Biochemist: The target is an ankyrin repeat domain-containing protein from the Bacteroidota/Chlorobiota group, with this sequence: MDRKRFLTSSLLGLSSLVVSPILASQRHMLSDEIPIEVIKEFVTAGHNDLDRVQGMLAKRPFLLHSRYDWGNGDYEEAIEGAAHLGRKDIANYLIEQGARVNLFTLTMLGKKDLVIPILEEYPSLIQAQGPHGFSMLHHAKMGGADAQGIFDYLKEKGLETLKF

The starting design is an 84-residue minibinder: MERPPFSLISAYPAEAEDGDLGVLFMALDREGREIWFFLSLKGNLYSSDKEQGEYDNVTSQKDEYLSKFSKSSLEIIFRILADA

Co-folded model of the target and the binder:
């Protein structure tokens, strides 16, 4: 068989693209904004290119908190890209530069004494969706041995889905 | 420093509808286009322009496609495959 098919894990996995009209307010208000293509490049680099992250921040420090919309509200910061790919060196570098840290990044880094108390307090977060639909379990898996305790906790709580 | 032709954006273990296990991953090329790949445990490579739907067998071009990723990206891809 020369072809494979992939569908979402849901019974009716709908990936619909809704084309919205561009708002007229976009004209000259862009003079103080980082160009969207630069933000996309920085967030892309955050996934797996530490040297480019460092070089881009040296040139534009305000990229640190930039967020890219991959479409339909799939927002991502560079540190979040590092997190779902298990790039601890990029994640830690960005934390050292003052990047915001979320529960998914802490899960990948294996910070169980920070993560587990939050999940005990707010159990609904076990089902939280990260960038691209990656689950808490996926982030723990990408953390490897460091995150094993969190991975086991999530499995015991019934989370089996890696990507929503 | 010159970036590789493909930047890894997404990688996760997956099962095709026919039951084949492997790793599903997405590259962003230098023009910003998304290319989805499935690398099976059997060593076959498939590609698509979309995450969901039909993938074409591109195993005959596997080495060419994989060479477009950085070494660190390939390490991630193959680590996930080893755990599938």
């Amino acid at each position: 068989m020369d072809r494979k098919r992939f569908l979402t894990s849901s019974l009716l996995g709908l990936s619909s693209l809704v084309v919205s009209p561009i708002l007229a307010s976009q004209r000259h208000m862009l003079s103080d904004e980082i160009p969207i293509e630069v933000i996309k490049e920085f967030v892309t680099a955050g996934h797996n290119d530490l040297d480019r992250v460092q070089g881009m921040l040296a040139k534009r420090p305000f990229l640190l908190h930039s967020r890219y919309d991959w479409g339909n509200g799939d927002y991502e910061e560079a540190i979040e890209g590092a997190a779902h790919l298990g790039r601890k060196d990029i994640a830690n570098y960005l934390i050292e530069q003052g990047a915001r840290v979320n529960l998914f990044t802490l899960t990948m880094l294996g910070k169980k004494d920070l993560v587990i108390p939050i999940l005990e307090e707010y159990p609904s977060l076990i089902q939280a969706q990260g960038p691209h639909g990656f689950s808490m379990l996926h982030h723990a898996k990408m953390g490897g041995a460091d995150a094993q305790g969190i991975f086991d906790y999530l499995k015991e709580k019934g989370l089996e889905t890696l990507k929503f | 420093m010159e970036r590789p032709p493909f930047s890894l954006i997404s990688a996760y273990p997956a099962e095709a509808e026919d039951g084949d296990l492997g790793v599903l991953f997405m590259a962003l090329d230098r023009e910003g286009r998304e290319i989805w790949f499935f690398l099976s445990l059997k060593g076959n490579l498939y590609s698509s322009d979309k995450e969901q739907g039909e993938y074409d067998n591109v195993t005959s071009q596997k080495d060419e496609y994989l060479s477009k990723f950085s070494k660190s990206s390939l390490e991630i891809i193959f680590r996930i495959l080893a755990d599938a």

Where do they meet?

Structural biologist: The binder's first strand lies against the target's Thr44, His47, Trp70, Leu85, Phe134 and Lys163, and its second helix meets Asn48, Arg87 and Met142. Several binder loops and strands also touch the target's N-terminal tail, from Asp2 to Thr8. Every structure and outcome here is a computed prediction, not a laboratory measurement. Each candidate is compared with its parent, the best design so far.

Biochemist: Does the replacement Tyr46Trp make the binder bind better?

Structural biologist: No, it is predicted to bind worse. Tyr46, on the binder's fourth strand, rests against the target's Arg3 and Lys4, while tryptophan makes no lasting contact. Its larger ring may fit poorly here.

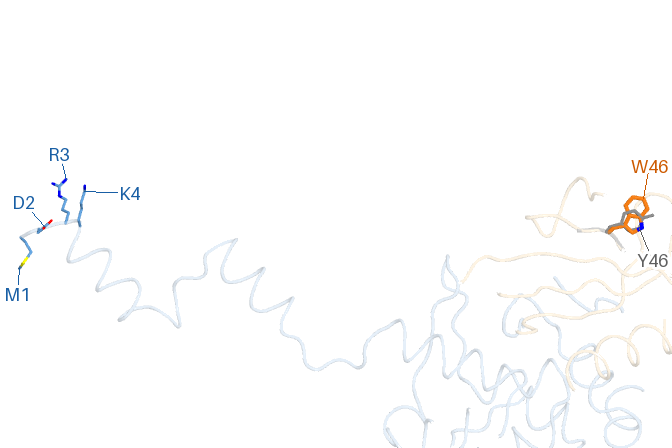
Tyr46Trp near target residues Met1 to Lys4, with the old side chain gray, the new one orange and the target blue. Throughout, dashed lines are the polar contacts of just the one model drawn; a bond that most other predictions lack is treated as absent in the text.

Biochemist: True or false: Ser10Leu would cost some binding.

Structural biologist: False; predicted binding is retained. Ser10, in the first strand, touches the target's Phe134, and leucine reaches His132 as well. However, the binder's Ile9 loses its backbone hydrogen bond to the target's His47, so gain and loss may cancel. The parent stays.

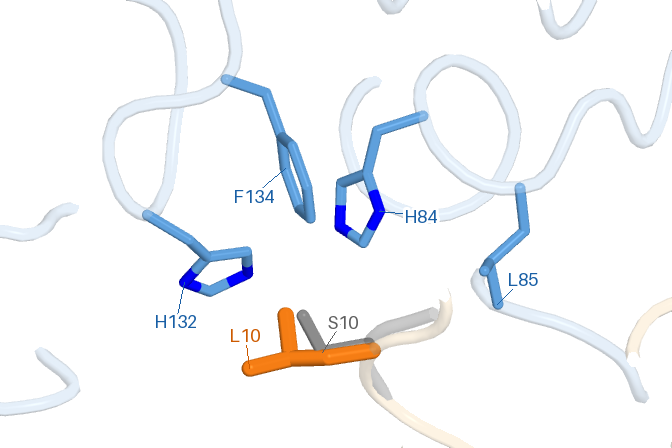
Ser10Leu with the target's His84, Leu85, His132 and Phe134.

Biochemist: Would Tyr46Glu/Glu51Met be a step backward?

Structural biologist: Yes, predicted binding worsens greatly. The parent has Tyr46 against the target's tail and Glu51, in a loop, forming a salt bridge with the target's Lys163. The candidate cannot be placed reliably on the target, and either replacement could be responsible.

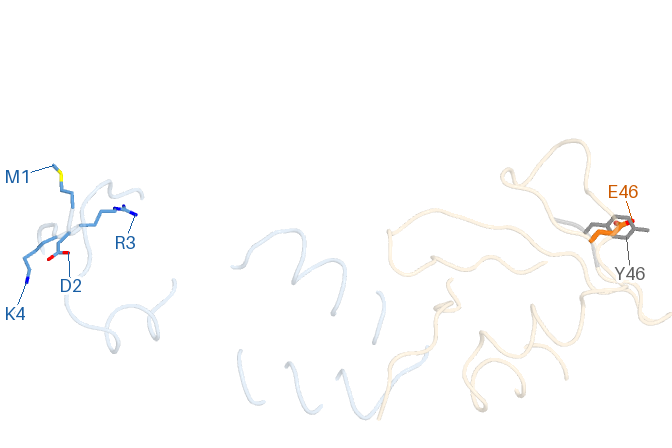
Tyr46Glu beside target residues Met1 to Lys4.

Biochemist: Is binding diminished with Glu51Val alone?

Structural biologist: Yes, it is predicted to be greatly diminished, and again no dependable binding arrangement emerges. Valine cannot pair with the target's Lys163 as glutamate does, which suggests that this loop position needs a charged or polar side chain.

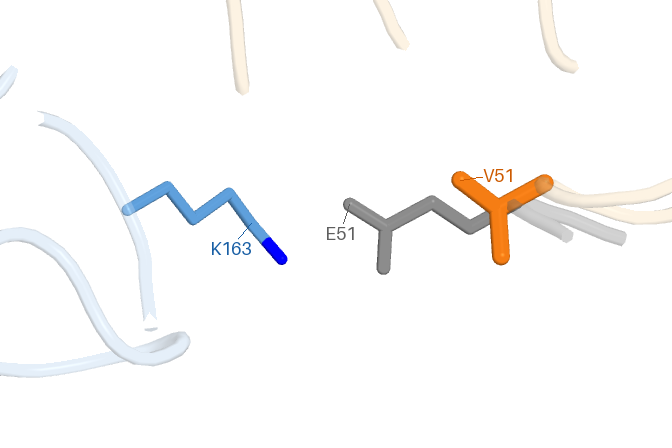
Glu51Val with the target's Lys163.

Biochemist: Which binds more strongly, Tyr55Asp or the parent?

Structural biologist: Neither; they look equivalent in the prediction. Tyr55, in a loop, lies against the target's Lys4 and Phe6 and makes a backbone hydrogen bond with Lys4. Aspartate keeps none of this, though the binder's Arg3 picks up the target's Glu41. Either that compensates or the tail contacts contribute little.

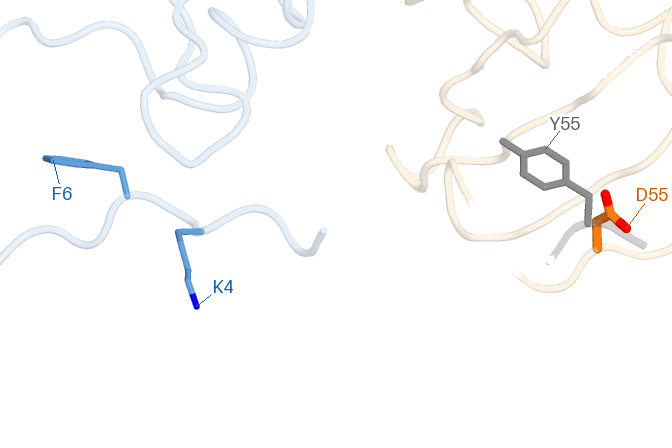
Tyr55Asp with the target's Lys4 and Phe6.

Biochemist: Does Glu17Asp improve binding?

Structural biologist: No, predicted binding stays about the same. The shorter acid in this loop still touches the target's Arg5 and keeps their backbone hydrogen bond, but loses the salt bridge to Arg5 and the contact with Leu7. That charge pair seems dispensable.

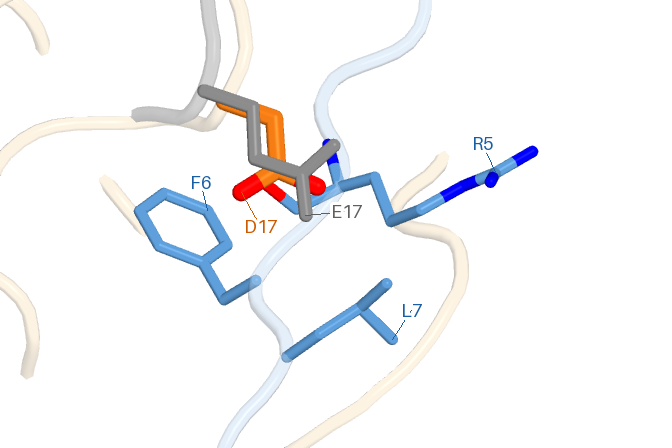
Glu17Asp with the target's Arg5, Phe6 and Leu7.

Biochemist: True or false: Gln52Glu would weaken binding.

Structural biologist: False; binding is expected to hold. Gln52, another loop residue, touches the target's Leu7 and Thr8 and hydrogen-bonds to their backbone. Glutamate lacks the amide donor and lets go. I infer that the tail offers little anchorage. The starting design is still the parent.

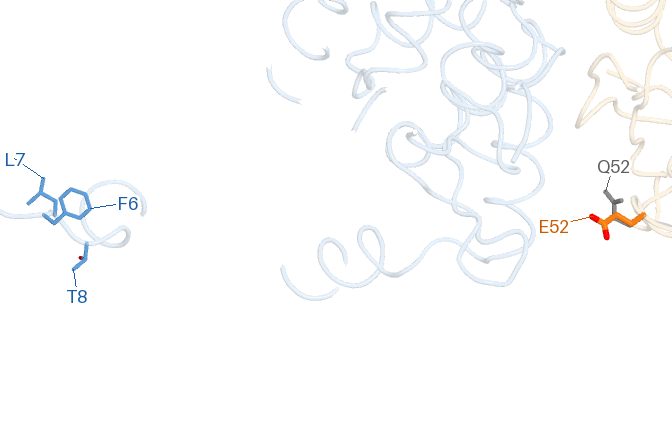
Gln52Glu with the target's Phe6, Leu7 and Thr8.

Biochemist: Would Tyr12Ile/Tyr46Asp set the binder back?

Structural biologist: Yes, by a long way in the prediction. Isoleucine in the first strand keeps Tyr12's contacts with the target's Phe134 and Lys163 and adds Leu162. Asp46 trades the target's Arg3 and Lys4 for a salt bridge with Arg5. These contacts don't explain the loss, and the two replacements cannot be judged separately.

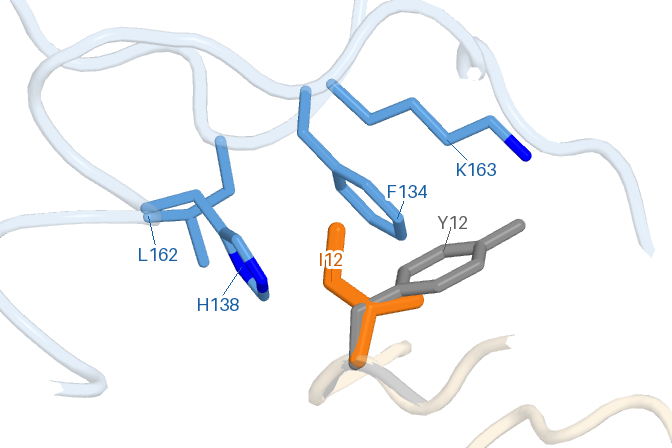
Tyr12Ile with the target's Phe134, His138, Leu162 and Lys163.

Biochemist: Is binding diminished with Tyr46Phe?

Structural biologist: No, it is predicted to be undiminished. Phenylalanine sits against the target's Arg3 and Lys4 as tyrosine does, so the hydroxyl appears unnecessary here. The binder's Arg79 also gains a hydrogen bond to the backbone of the target's Met142, but the candidate does not displace the parent.

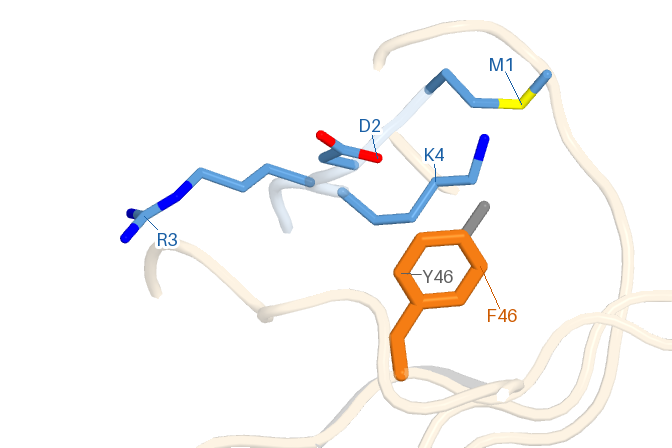
Tyr46Phe beside target residues Met1 to Lys4.

Biochemist: How does Met1Gln/Tyr46Arg rank against the parent?

Structural biologist: The candidate is predicted to bind more strongly and becomes the parent. The binder's Met1 touches the target's Asp51 and makes a backbone hydrogen bond to Arg52, whereas glutamine only grazes Arg52. Arg46 has no persistent target contact. The contacts don't account for the gain, and neither replacement can claim it alone. Losing contact at position 46 is therefore unlikely to be the whole explanation for tryptophan's result.

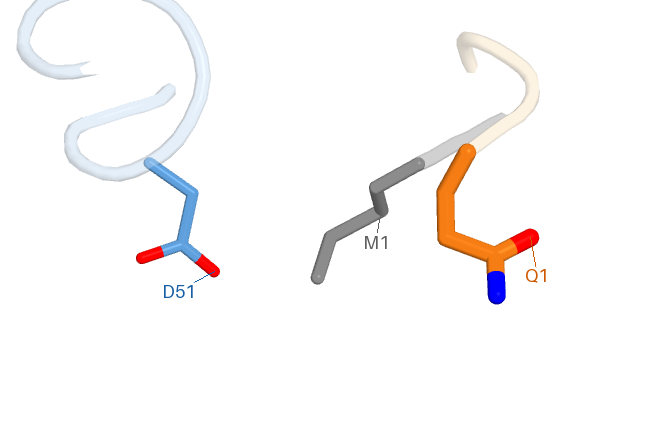
Met1Gln near the target's Asp51.

Biochemist: Does Ser40Asp/Ser72Ala make that new parent bind better?

Structural biologist: No, predicted binding drops. Position 40, in the third strand, holds no target contact with either residue. Ser72, in the second helix, hydrogen-bonds to the target's Asn48, while alanine only brushes Asn48 and Arg87. The missing hydroxyl is a plausible cause, though the new aspartate could also disturb the binder.

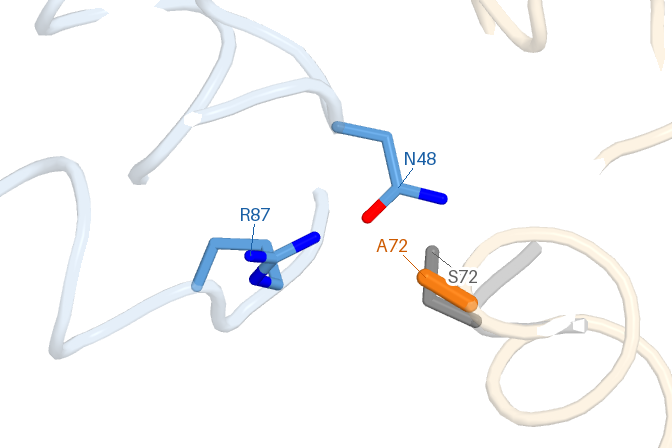
Ser72Ala with the target's Asn48 and Arg87.

Biochemist: True or false: Ala11Lys would cost some binding.

Structural biologist: True; the predicted loss is large, and the candidate finds no reliable position on the target. Ala11, in the first strand, lightly touches the target's Leu85, Phe134 and His138. A long, charged side chain probably cannot fit in that largely hydrophobic spot.

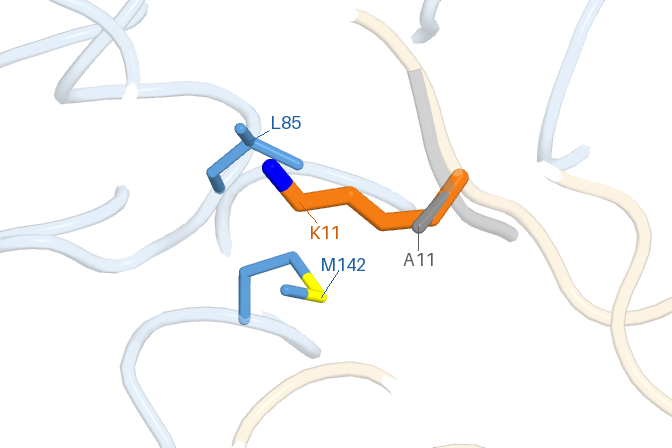
Ala11Lys laid onto the parent's pose, with the target's Leu85 and Met142.

Biochemist: Would Tyr12Phe be a step backward?

Structural biologist: Yes, a large one in the prediction, leaving the binder's placement uncertain. Tyr12 lies against the target's Phe134 and Lys163, and phenylalanine removes only its hydroxyl. That group seems important, although the parent's contacts don't show why. Isoleucine also lacks it, which may have contributed to that earlier result.

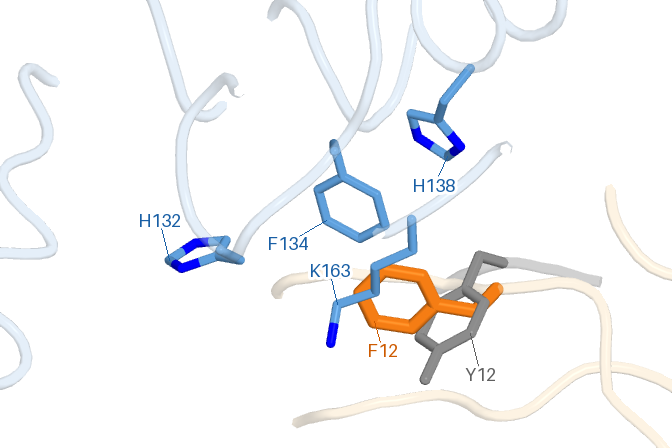
Tyr12Phe laid onto the parent's pose, with the target's His132, Phe134, His138 and Lys163.

Biochemist: Is binding diminished with Glu51Leu?

Structural biologist: Yes, sharply, according to the prediction, and no trustworthy complex forms. Leucine is close to glutamate in size but offers no charge to the target's Lys163. Together with valine, it suggests that hydrophobic side chains are unsuitable here.

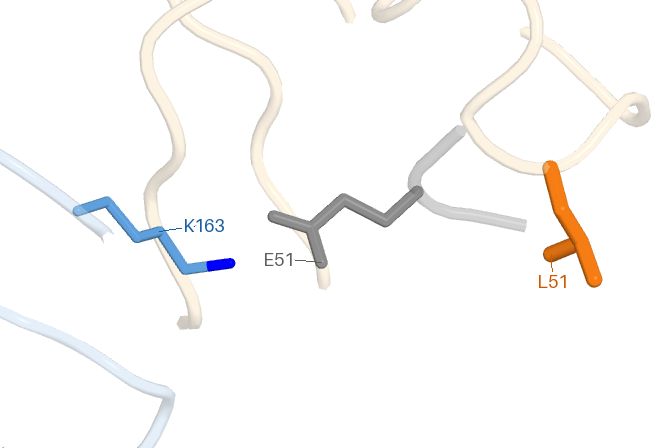
Glu51Leu laid onto the parent's pose, with the target's Lys163.

Biochemist: Which binds more strongly, Ser10Glu or the parent?

Structural biologist: The candidate appears stronger in the prediction and takes over as parent. Glutamate keeps serine's contact with the target's Phe134, extends to His132 and forms a salt bridge with Lys163. Leucine also reaches His132 without any benefit, so the charge pair is the likelier source of the gain.

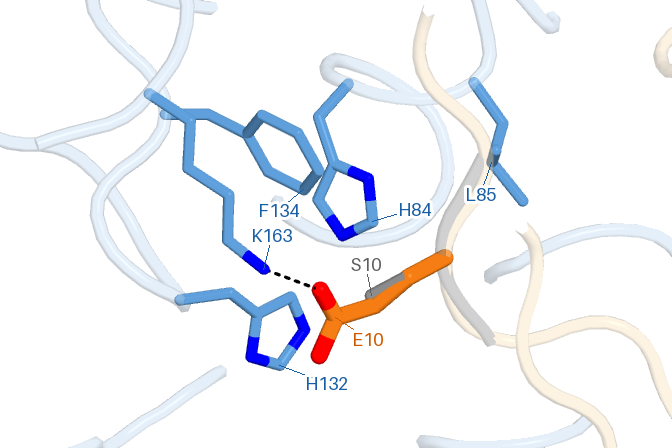
Ser10Glu with the target's His84, Leu85, His132, Phe134 and Lys163.

Biochemist: Does Leu24Lys make it bind better?

Structural biologist: Yes, predicted binding goes up, and this candidate is carried forward. Leu24, in the second strand, touches the target's Phe6 in the starting design, but has no regular target contact in this parent, and lysine has none either. Contacts give no explanation. Perhaps a charged residue suits the binder's own surface better.

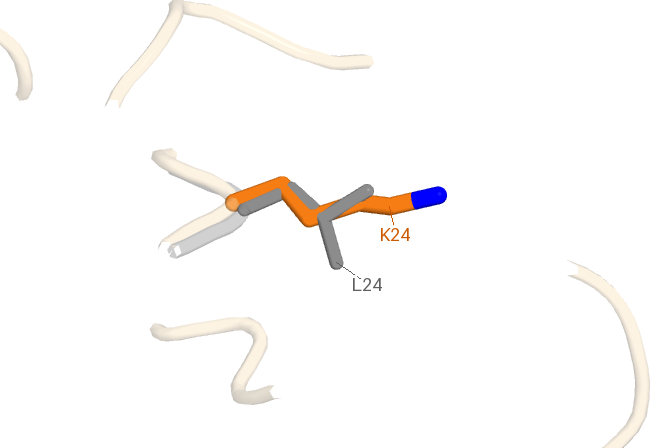
Leu24Lys, with no target residue close enough to be drawn.

Biochemist: True or false: Ile9Arg/Glu10Met would give up some binding.

Structural biologist: True, binding is predicted to fall. Ile9, in the first strand, nestles against the target's Thr44, His47 and Trp70. Arginine loses Thr44, keeps the others and hydrogen-bonds to His132. Met10 still touches the target's His132 and Phe134 but cannot form the salt bridge to Lys163. Losing that bridge could explain the drop, but arginine may share the blame.

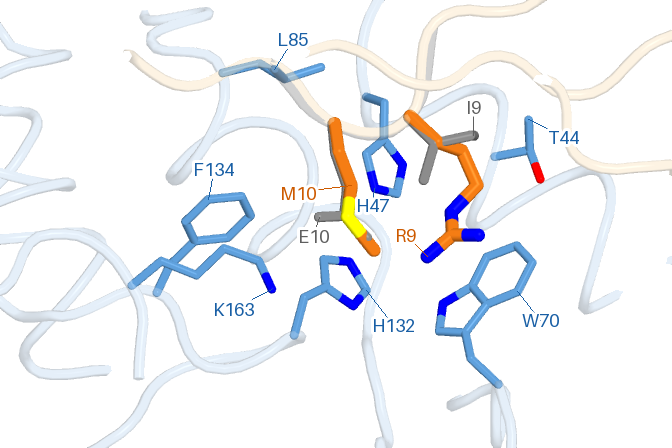
Ile9Arg/Glu10Met with the target's Thr44, His47, Trp70, Leu85, His132, Phe134 and Lys163.

Biochemist: Would Glu51Asp be a step backward?

Structural biologist: No, the prediction is more like standing still, so the parent stays. The shorter aspartate loses the salt bridge and only skims the target's Lys163, while the binder's Tyr12 gains a hydrogen bond to that lysine. With Glu10 also present, keeping an acid nearby may matter more than this particular bridge.

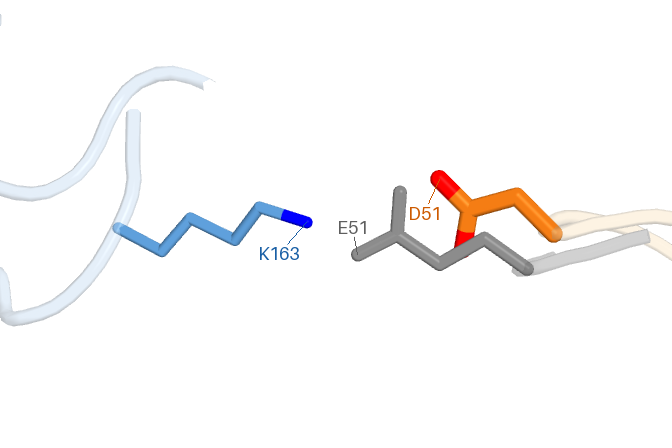
Glu51Asp with the target's Lys163.

Biochemist: Which design comes out best overall?

Structural biologist: The one carrying Met1Gln/Ser10Glu/Leu24Lys/Tyr46Arg. It is predicted to bind far better than the starting design, and its modelled interface is confident. Its sequence is: QERPPFSLIEAYPAEAEDGDLGVKFMALDREGREIWFFLSLKGNLRSSDKEQGEYDNVTSQKDEYLSKFSKSSLEIIFRILADA

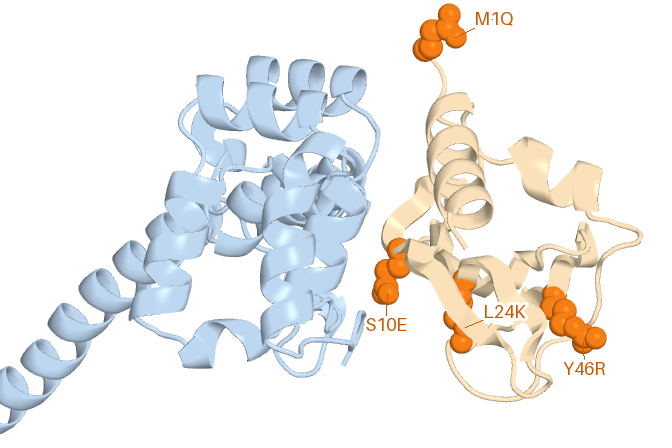
The final complex, with the target pale blue, the binder pale orange and the side chains that differ from the start as orange spheres.

Biochemist: What does this target want from a binder?

Structural biologist: The predictions favor an interface built on the first strand, with acids around the target's Lys163. That means glutamate at binder position 10, glutamate or aspartate at 51, and tyrosine, hydroxyl included, at 12. Position 11 probably needs to stay small.

Hydrophobic side chains cover much of the rest. The binder's Ile9 and Leu28 meet the target's Trp70, Leu8 and Ile76 meet Leu85, Pro13 meets Lys141 and Leu162, and Ile80 meets Met142. From the second helix, Ser72 and Ser73 hydrogen-bond to the target's Asn48, and Arg79 to the backbone of Met142. None of these binder residues is replaced alone, so their individual importance is uncertain.

The predictions argue against hydrophobic residues at 51, lysine at 11, phenylalanine at 12 and tryptophan at 46, and they favor lysine over leucine at 24, away from the interface. They give little reason to pursue the target's N-terminal tail, since the best design does without it.